# Reading a minibinder interface on aspartate kinase

The target was an aspartate kinase from Lachnospiraceae, possibly a single domain of the enzyme.

Target sequence: MTGVAADKNTARISVIGVEDKPGIAFRIFDTLAGNNINVDIILQSVGREGTKDISFTVASDDLENAIRILEENKKRLTIQDITWNEKVAKLSIVGAGMMSNPGVAAKMFDSLYNSRVNINMISTSEIRITVLVAEDDIEQAMIAVHDGFALAD

Starting minibinder, 63 residues: SPSEKKYELAYQYIEIFLLRHLMNKESAIKELKDLIKEIDDPDMQFLKDNAENLIEELEREPQ

Modelled complex:
């Protein structure tokens, strides 16, 4: 069985131009964790010029503090710039058996396309697919995906 | 309005991710590299990043 979940209490942060070396992402997230800020949905740009960008999400209530902490540690963490978007939401499908049924993923993306909901990030595991959408689109996206699965099965 | 290609490539990435341990490792990496070649729009950069990250993960795995 596949569940559909939405989380509107999220924001995206990107740290730009960090040194592309092993362990830099861990140092950034460890610094945030040391200040009681948990991150989710991590995506790294694989760098070609000795730097990379790292994007991740935090709870909306943590956004201001996360930015402050990253700014305070900008040199130590080799961050050149920090950008963020607080008008995002997470939409997830969760369910055992996704590994054996790629059609679940196809239905999710077909439903999002047919409803014209844009997606901005993807994170996945063996049991969960999460996309980032505009906050204003989250209800439309949730309905589209939920109805897509209900009608297909 | 985002193109249908974005969603098609997103599905392809997820399919490779979910089936990677049932695929020949070299074939999975080739499909990810082919997916990357189709990405030339900044709006789809996150998919290129996903694919490159998975390639690195697969290359680190023992045979």
């Amino acid at each position: 069985m596949t569940g559909v979940a939405a989380d509107k209490n999220t924001a995206r942060i990107s740290v730009i131009g960090v040194e592309d070396k092993p362990g830099i992402a861990f140092r950034i997230f460890d610094t945030l964790a040391g200040n009681n800020i948990n991150v989710d949905i991590i995506l790294q740009s694989v760098g070609r010029e000795g730097t990379k960008d790292i994007s991740f999400t935090v709870a909306s209530d943590d956004l201001e503090n996360a930015i402050r902490i990253l700014e305070e540690n900008k040199k130590r963490l080799t961050i050149q710039d920090i950008t963020w978007n607080e008008k995002v939401a997470k939409l997830s499908i969760v369910g055992a058996g996704m590994m054996s049924n790629p059609g679940v993923a196809a239905k999710m993306f077909d439903s999002l396309y047919n409803s014209r909901v844009n997606i901005n990030m993807i994170s996945t595991s063996e049991i969960r697919i999460t996309v980032l959408v505009a906050e204003d689109d989250i209800e439309q996206a949730m309905i589209a995906v939920h109805d897509g699965f209900a009608l297909a099965d | 309005s985002p193109s249908e290609k974005k969603y098609e490539l997103a599905y392809q990435y997820i399919e490779i991710f979910l089936l990677r341990h049932l695929m020949n490792k070299e074939s999975a990496i080739k499909e990810l590299k082919d997916l990357i070649k189709e990405i030339d729009d900044p709006d789809m950069q996150f998919l290129k990043d996903n694919a490159e990250n998975l390639i690195e993960e697969l290359e680190r795995e023992p045979q």

The site combined a largely nonpolar helical surface, running from Met98 to Tyr113, with strands and loops around Leu43 to Val46 and Arg116 to Ile129. The binder met it mainly with its first and third helices.

All structures and changes in binding described here were computed, not measured. Every edit was made in the binder, and each variant was compared with the parent sequence, meaning the best design up to that point.

## The first helix against the target's helical surface

The opening variant changed tyrosine 11 to alanine and glutamate 31 to leucine. Tyr11 had rested on the target's Ala105 and Ala106, while Glu31 had no lasting target contact. The variant ranked higher and became the parent sequence. Ala11 kept both neighbors and added the target's Phe109, and binder Tyr13 and Leu47 reached target Ile122. A smaller side chain may have let the helix settle closer, although Leu31, still outside the interface, could also have contributed.

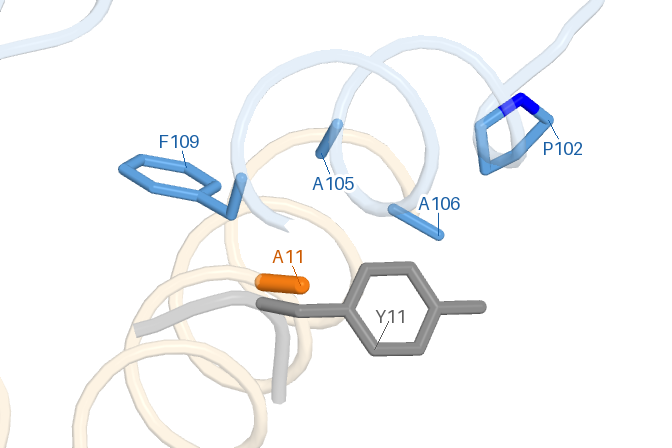
Tyrosine 11 to alanine beside target Ala105, Ala106 and Phe109, with the old side chain gray, the new one orange and target residues blue. In every panel, a dashed line is a polar contact in that particular model; the discussion ignores those that don't recur across predictions.

Next came glutamate 4 to phenylalanine, at the contact with target Tyr113, and alanine 11 to tyrosine, facing target Ala105, Ala106 and Phe109. This was a far poorer predicted binder, with no reliable placement on the target. Crowding is plausible, but the starting design had accommodated Tyr11, so that ring alone is an incomplete explanation.

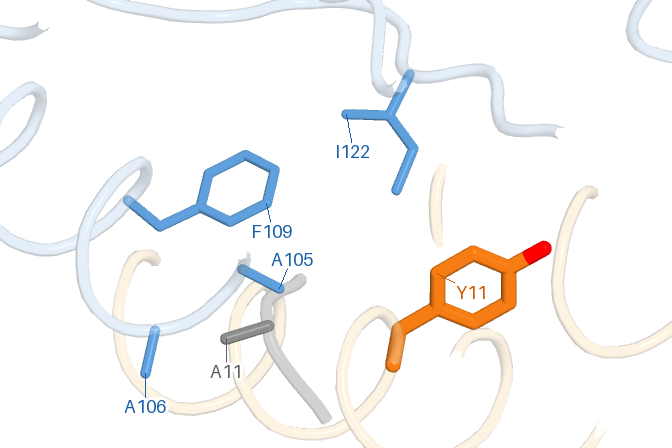
Alanine 11 to tyrosine, overlaid on the parent's pose, near target Ala105, Ala106 and Phe109.

## The strands and the Glu126 loop

Leucine 18 to glutamine was paired with phenylalanine 46 to methionine. Leu18 had touched target Met98 and Glu126, and Phe46 had lain along target Ile119 to Ile122. Together the edits were predicted to weaken binding greatly. Gln18 hydrogen-bonded to target Thr124 and the Ser125 backbone, while Met46 retained only Ile119 and Ile122. The new polar bonds apparently could not repay the lost nonpolar packing.

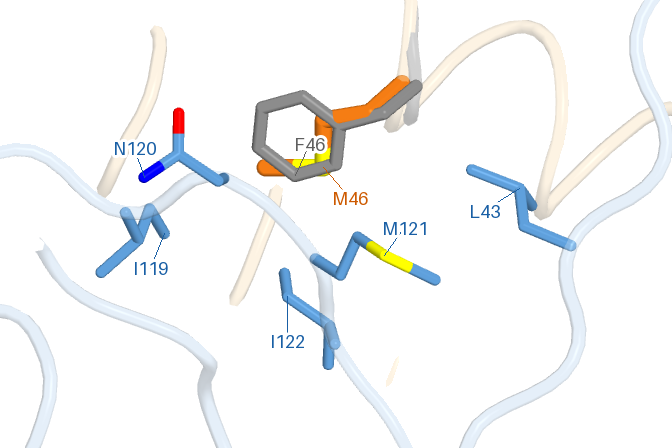
Phenylalanine 46 to methionine, with target Leu43 and Ile119 to Ile122.

Another variant took aspartate 43 to tyrosine and asparagine 50 to tryptophan. The binder's Asp43 had only grazed target Asn118, and Asn50 had sat against target Leu43. It ranked far lower, and no dependable complex emerged. Either ring may have been too bulky for this edge of the interface.

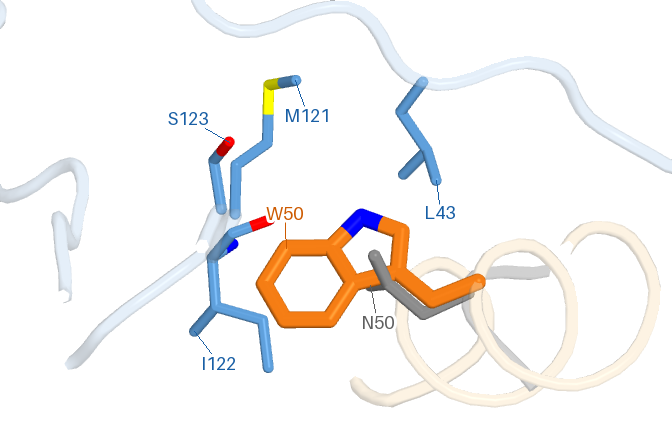
Asparagine 50 to tryptophan, overlaid on the parent's pose, near target Leu43, Met121 and Ile122.

Arginine 20 to histidine altered the residue that formed a salt bridge with target Glu126. Predicted binding weakened. His20 made no persistent target contact, probably because histidine is shorter and mostly uncharged at neutral pH.

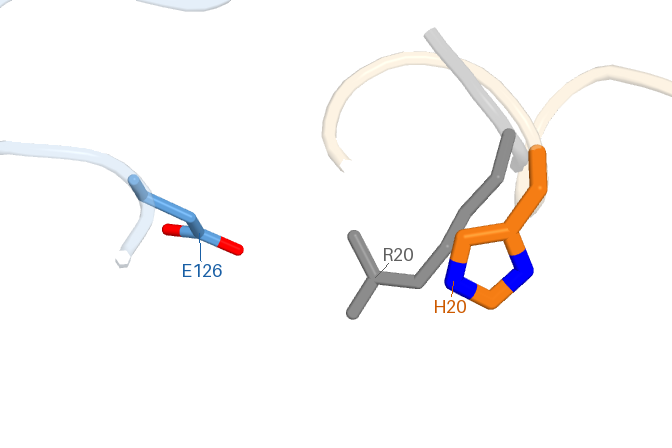
Arginine 20 to histidine beside target Glu126.

Phenylalanine 46 to tyrosine revisited the contact with target Ile119 to Ile122, alongside glutamate 52 to arginine, where the old residue had brushed target Val46. The result was a much poorer predicted binder without a trustworthy pose. Burying a hydroxyl at position 46 might be costly, but the charge reversal at 52 was not tested separately.

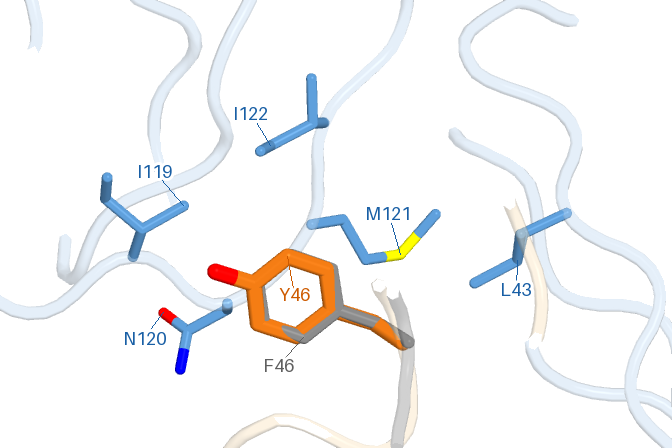
Phenylalanine 46 to tyrosine, with target Leu43 and Ile119 to Ile122.

Phenylalanine 17 to arginine and aspartate 49 to tyrosine followed. Phe17 had covered target Thr124 and Ser125, and Asp49 had lain against target Leu43, Gln44 and Ser45. The variant ranked far below the parent sequence and could not be positioned with confidence. Losing a flat packing surface at 17 or adding bulk at 49 could each account for that.

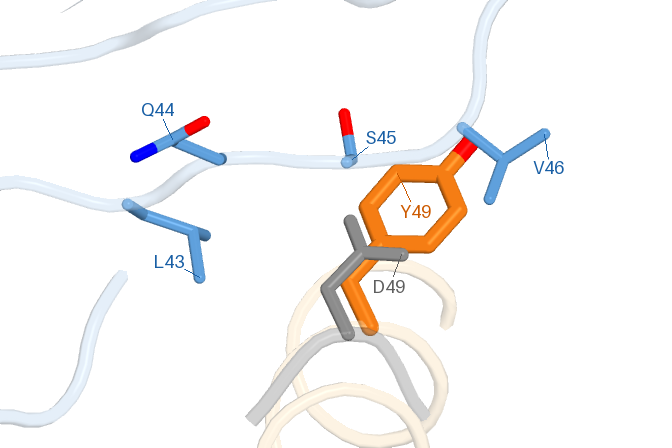
Aspartate 49 to tyrosine beside target Leu43, Gln44, Ser45 and Val46.

## Around Phe109, Tyr113 and Asn118

Isoleucine 14 to valine trimmed a side chain nestled among target Ala105, Phe109, Thr124 and Ile129. This edit was predicted to strengthen binding and was carried forward. Val14 kept the same neighbors. Elsewhere, binder Asp49 traded its contact with target Gln44 for a hydrogen bond to Ser45, and binder Tyr13 and Leu47 drew back from target Ile122. Valine may simply have fitted the space with less strain.

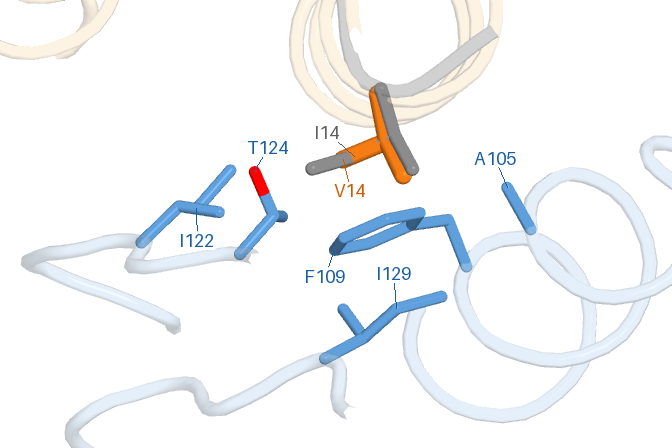
Isoleucine 14 to valine among target Ala105, Phe109, Thr124 and Ile129.

The next variant combined glutamate 4 to lysine with leucine 47 to isoleucine. Glu4 had leaned on target Tyr113, whereas Leu47 was by then only skimming target Ile122. It was a better predicted binder, and both edits entered the parent sequence. Lys4 stayed on Tyr113, and Ile47 had no regular target contact. A positive charge might suit the aromatic ring and the target's nearby Asp110, but the contacts did not explain the gain or show which edit produced it.

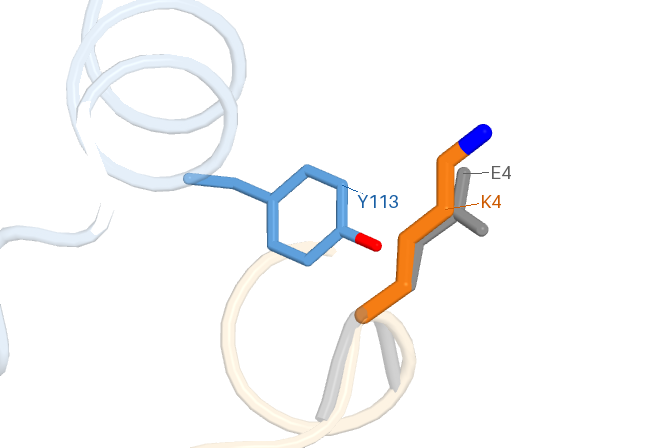
Glutamate 4 to lysine against target Tyr113.

Alanine 11 to tryptophan put a large ring where a methyl group had touched target Phe109. The variant ranked lower. Trp11 reached target Ala105 and Ala106 as well as Phe109, but binder Leu18 lost target Met98 and binder Leu19 lost target Pro102. The ring probably propped the helix away, gaining local contact at the expense of packing farther along.

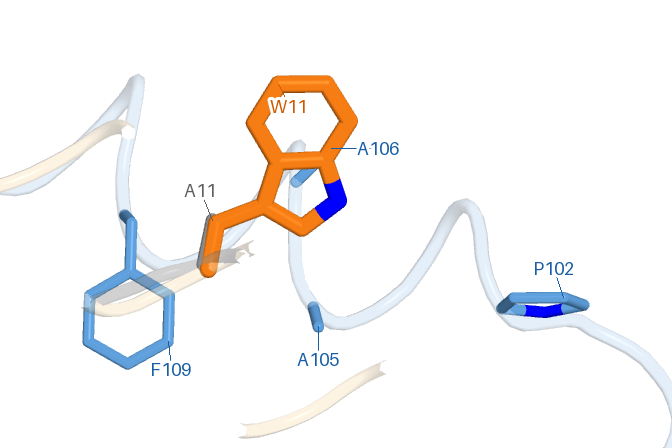
Alanine 11 to tryptophan, with target Pro102, Ala105, Ala106 and Phe109.

Lysine 6 to proline replaced a residue that hydrogen-bonded to target Asn118 and the Ile119 backbone while also resting on Ile119. Predicted binding became much weaker. Pro6 held no stable contact, and binder Pro2 left Asn118, although binder Lys4 gained a salt bridge to target Asp110. Proline cannot donate those hydrogen bonds and may also have distorted the start of the helix.

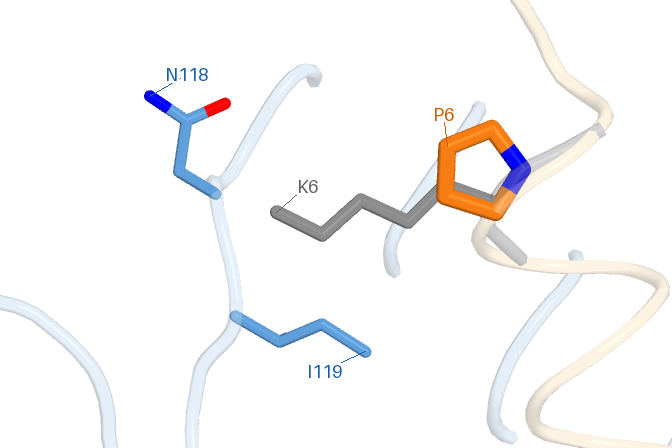
Lysine 6 to proline beside target Asn118 and Ile119.

Valine 14 to threonine introduced a hydroxyl among target Ala105, Phe109, Thr124 and Ile129. The variant ranked about level with the parent sequence, which kept valine. Thr14 lost Phe109 but held the others, and binder Leu18 picked up target Thr124. Threonine's valine-like shape suggests that size mattered more here than strict hydrophobicity.

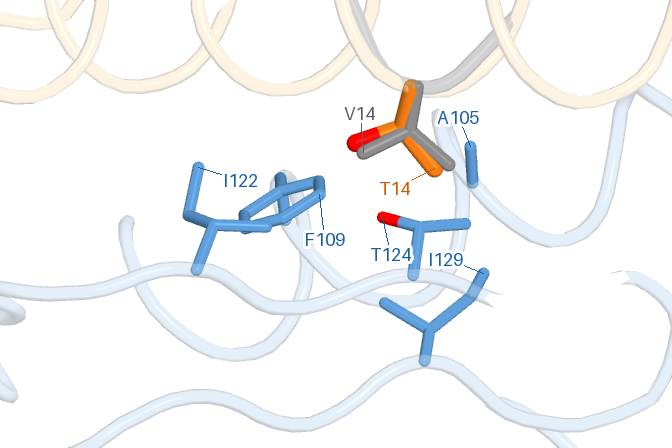
Valine 14 to threonine among target Ala105, Phe109, Thr124 and Ile129.

## The Ile119 segment and its surroundings

Lysine 6 to arginine, at the hydrogen bonds to target Asn118 and Ile119, came with phenylalanine 46 to valine, along target Ile119 to Ile122. This variant ranked far lower. Arg6 preserved the hydrogen bonds but not the packing against Ile119, and Val46 scarcely reached the target. Binder Pro2, Leu18 and Leu19 also lost contacts. The missing ring seems the likelier cause, though neither edit was isolated.

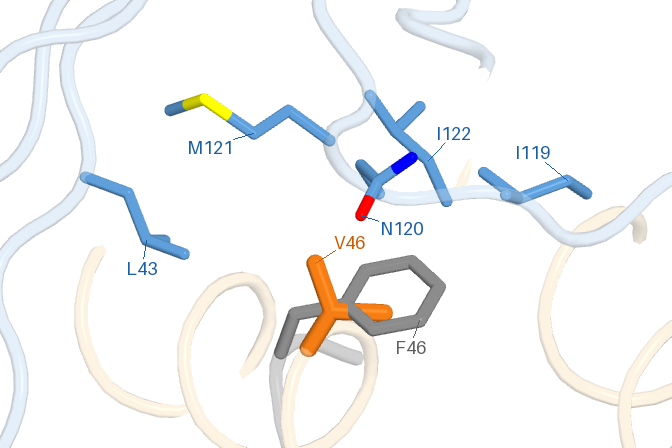
Phenylalanine 46 to valine, with target Leu43 and Ile119 to Ile122.

Alanine 11 to tryptophan, facing target Phe109, was then combined with asparagine 53 to methionine; Asn53 had hydrogen-bonded to the backbone of target Gln44. The pair gave a poorer predicted binder. Trp11 again spread onto target Ala105 and Ala106, Met53 lay against target Leu43 and Gln44 without the hydrogen bond, and binder Val14 lost target Thr124. Since tryptophan alone had already ranked lower, the effect of methionine remained unclear.

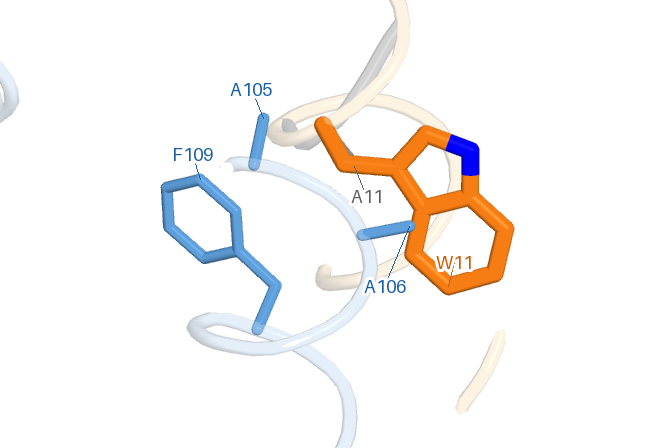
Alanine 11 to tryptophan, with target Ala105, Ala106 and Phe109.

## The rim around Thr124

Tyrosine 13 to asparagine and aspartate 43 to asparagine changed residues that had only fleeting contact with target Thr124 and Asn118, respectively. They were predicted to weaken binding severely, leaving no credible bound pose. Such marginal contacts do not explain the drop; either residue may have been supporting the binder's own fold.

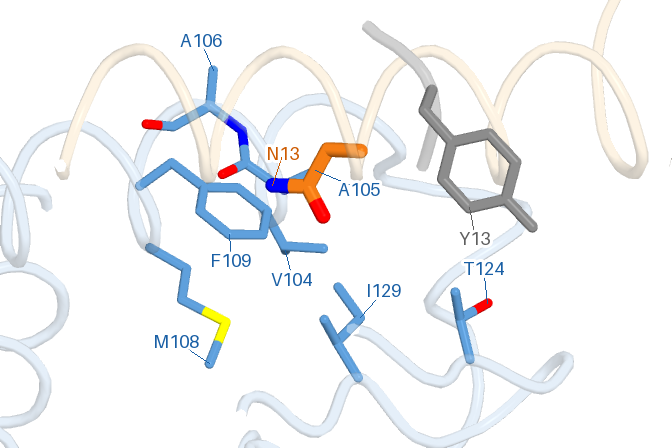
Tyrosine 13 to asparagine, overlaid on the parent's pose, with target residues including Phe109, Thr124 and Ile129.

Lysine 4 to isoleucine, against target Tyr113, accompanied phenylalanine 17 to asparagine, over target Thr124 and Ser125. The variant ranked lower. Ile4 still touched Tyr113, Asn17 hydrogen-bonded to Thr124, and binder Leu19 lost target Pro102. The hydrogen bond may have been a poor exchange for the ring's broad surface, though removing the charge at position 4 could also have mattered.

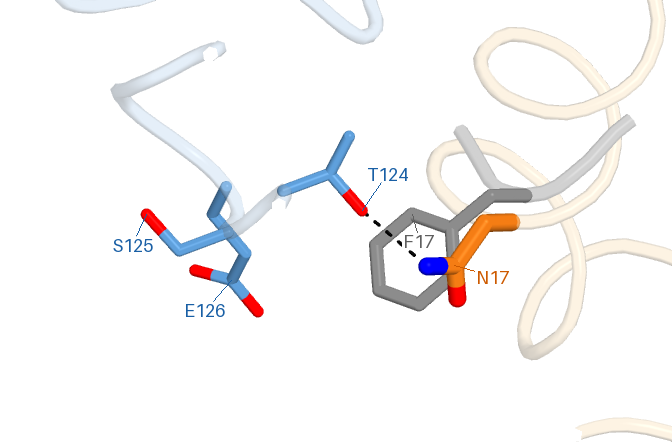
Phenylalanine 17 to asparagine beside target Thr124, Ser125 and Glu126.

Leucine 18 to methionine altered the contact with target Met98 and Pro102. Predicted binding was essentially unchanged, and leucine stayed. Met18 kept Met98 and exchanged Pro102 for Ile129, while binder Leu19 also lost Pro102. A flexible nonpolar chain of similar size apparently found comparable packing.

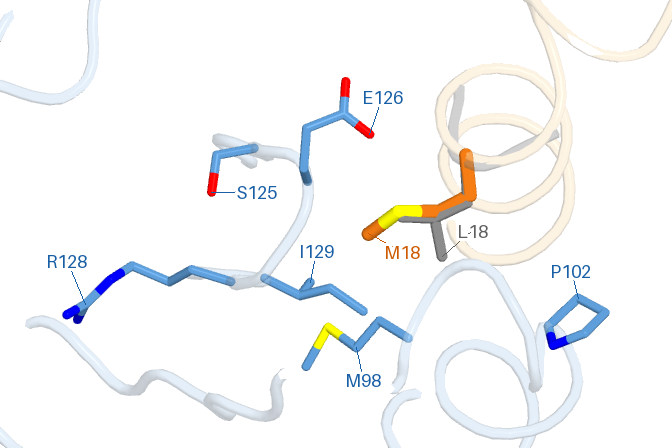
Leucine 18 to methionine, with target residues including Met98, Pro102 and Ile129.

## What the target wants from a binder

The best design carried glutamate 4 to lysine, tyrosine 11 to alanine, isoleucine 14 to valine, glutamate 31 to leucine and leucine 47 to isoleucine. It ranked far higher than the start and had a confidently predicted interface.

Final sequence: SPSKKKYELAAQYVEIFLLRHLMNKESAIKLLKDLIKEIDDPDMQFIKDNAENLIEELEREPQ

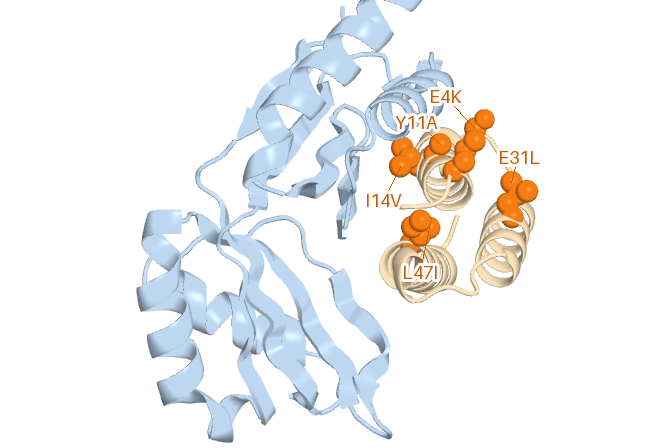
The final complex, with the target pale blue, the binder pale orange and side chains that differ from the start as orange spheres.

The predictions favored compact binder side chains against target Ala105 and Phe109: alanine at 11, and valine or threonine at 14. Binder Tyr7 and Ala10, never edited, also covered Phe109. Leucine or methionine suited position 18 beside target Met98. Every variant lacking Phe17, over target Thr124 and Ser125, or Phe46, along target Ile119 to Ile122, ranked lower, although each included a second edit.

Around that packing, the predictions favored Lys6 for hydrogen bonds to target Asn118 and Ile119, and Arg20 for the salt bridge to target Glu126. Binder Asp49 and Asn53 supplied further hydrogen bonds at target Ser45 and Gln44. The predictions argued against a large ring at 11, proline at 6 and histidine at 20 and, less directly, against adding aromatic bulk to the third helix or trading nonpolar packing for isolated hydrogen bonds.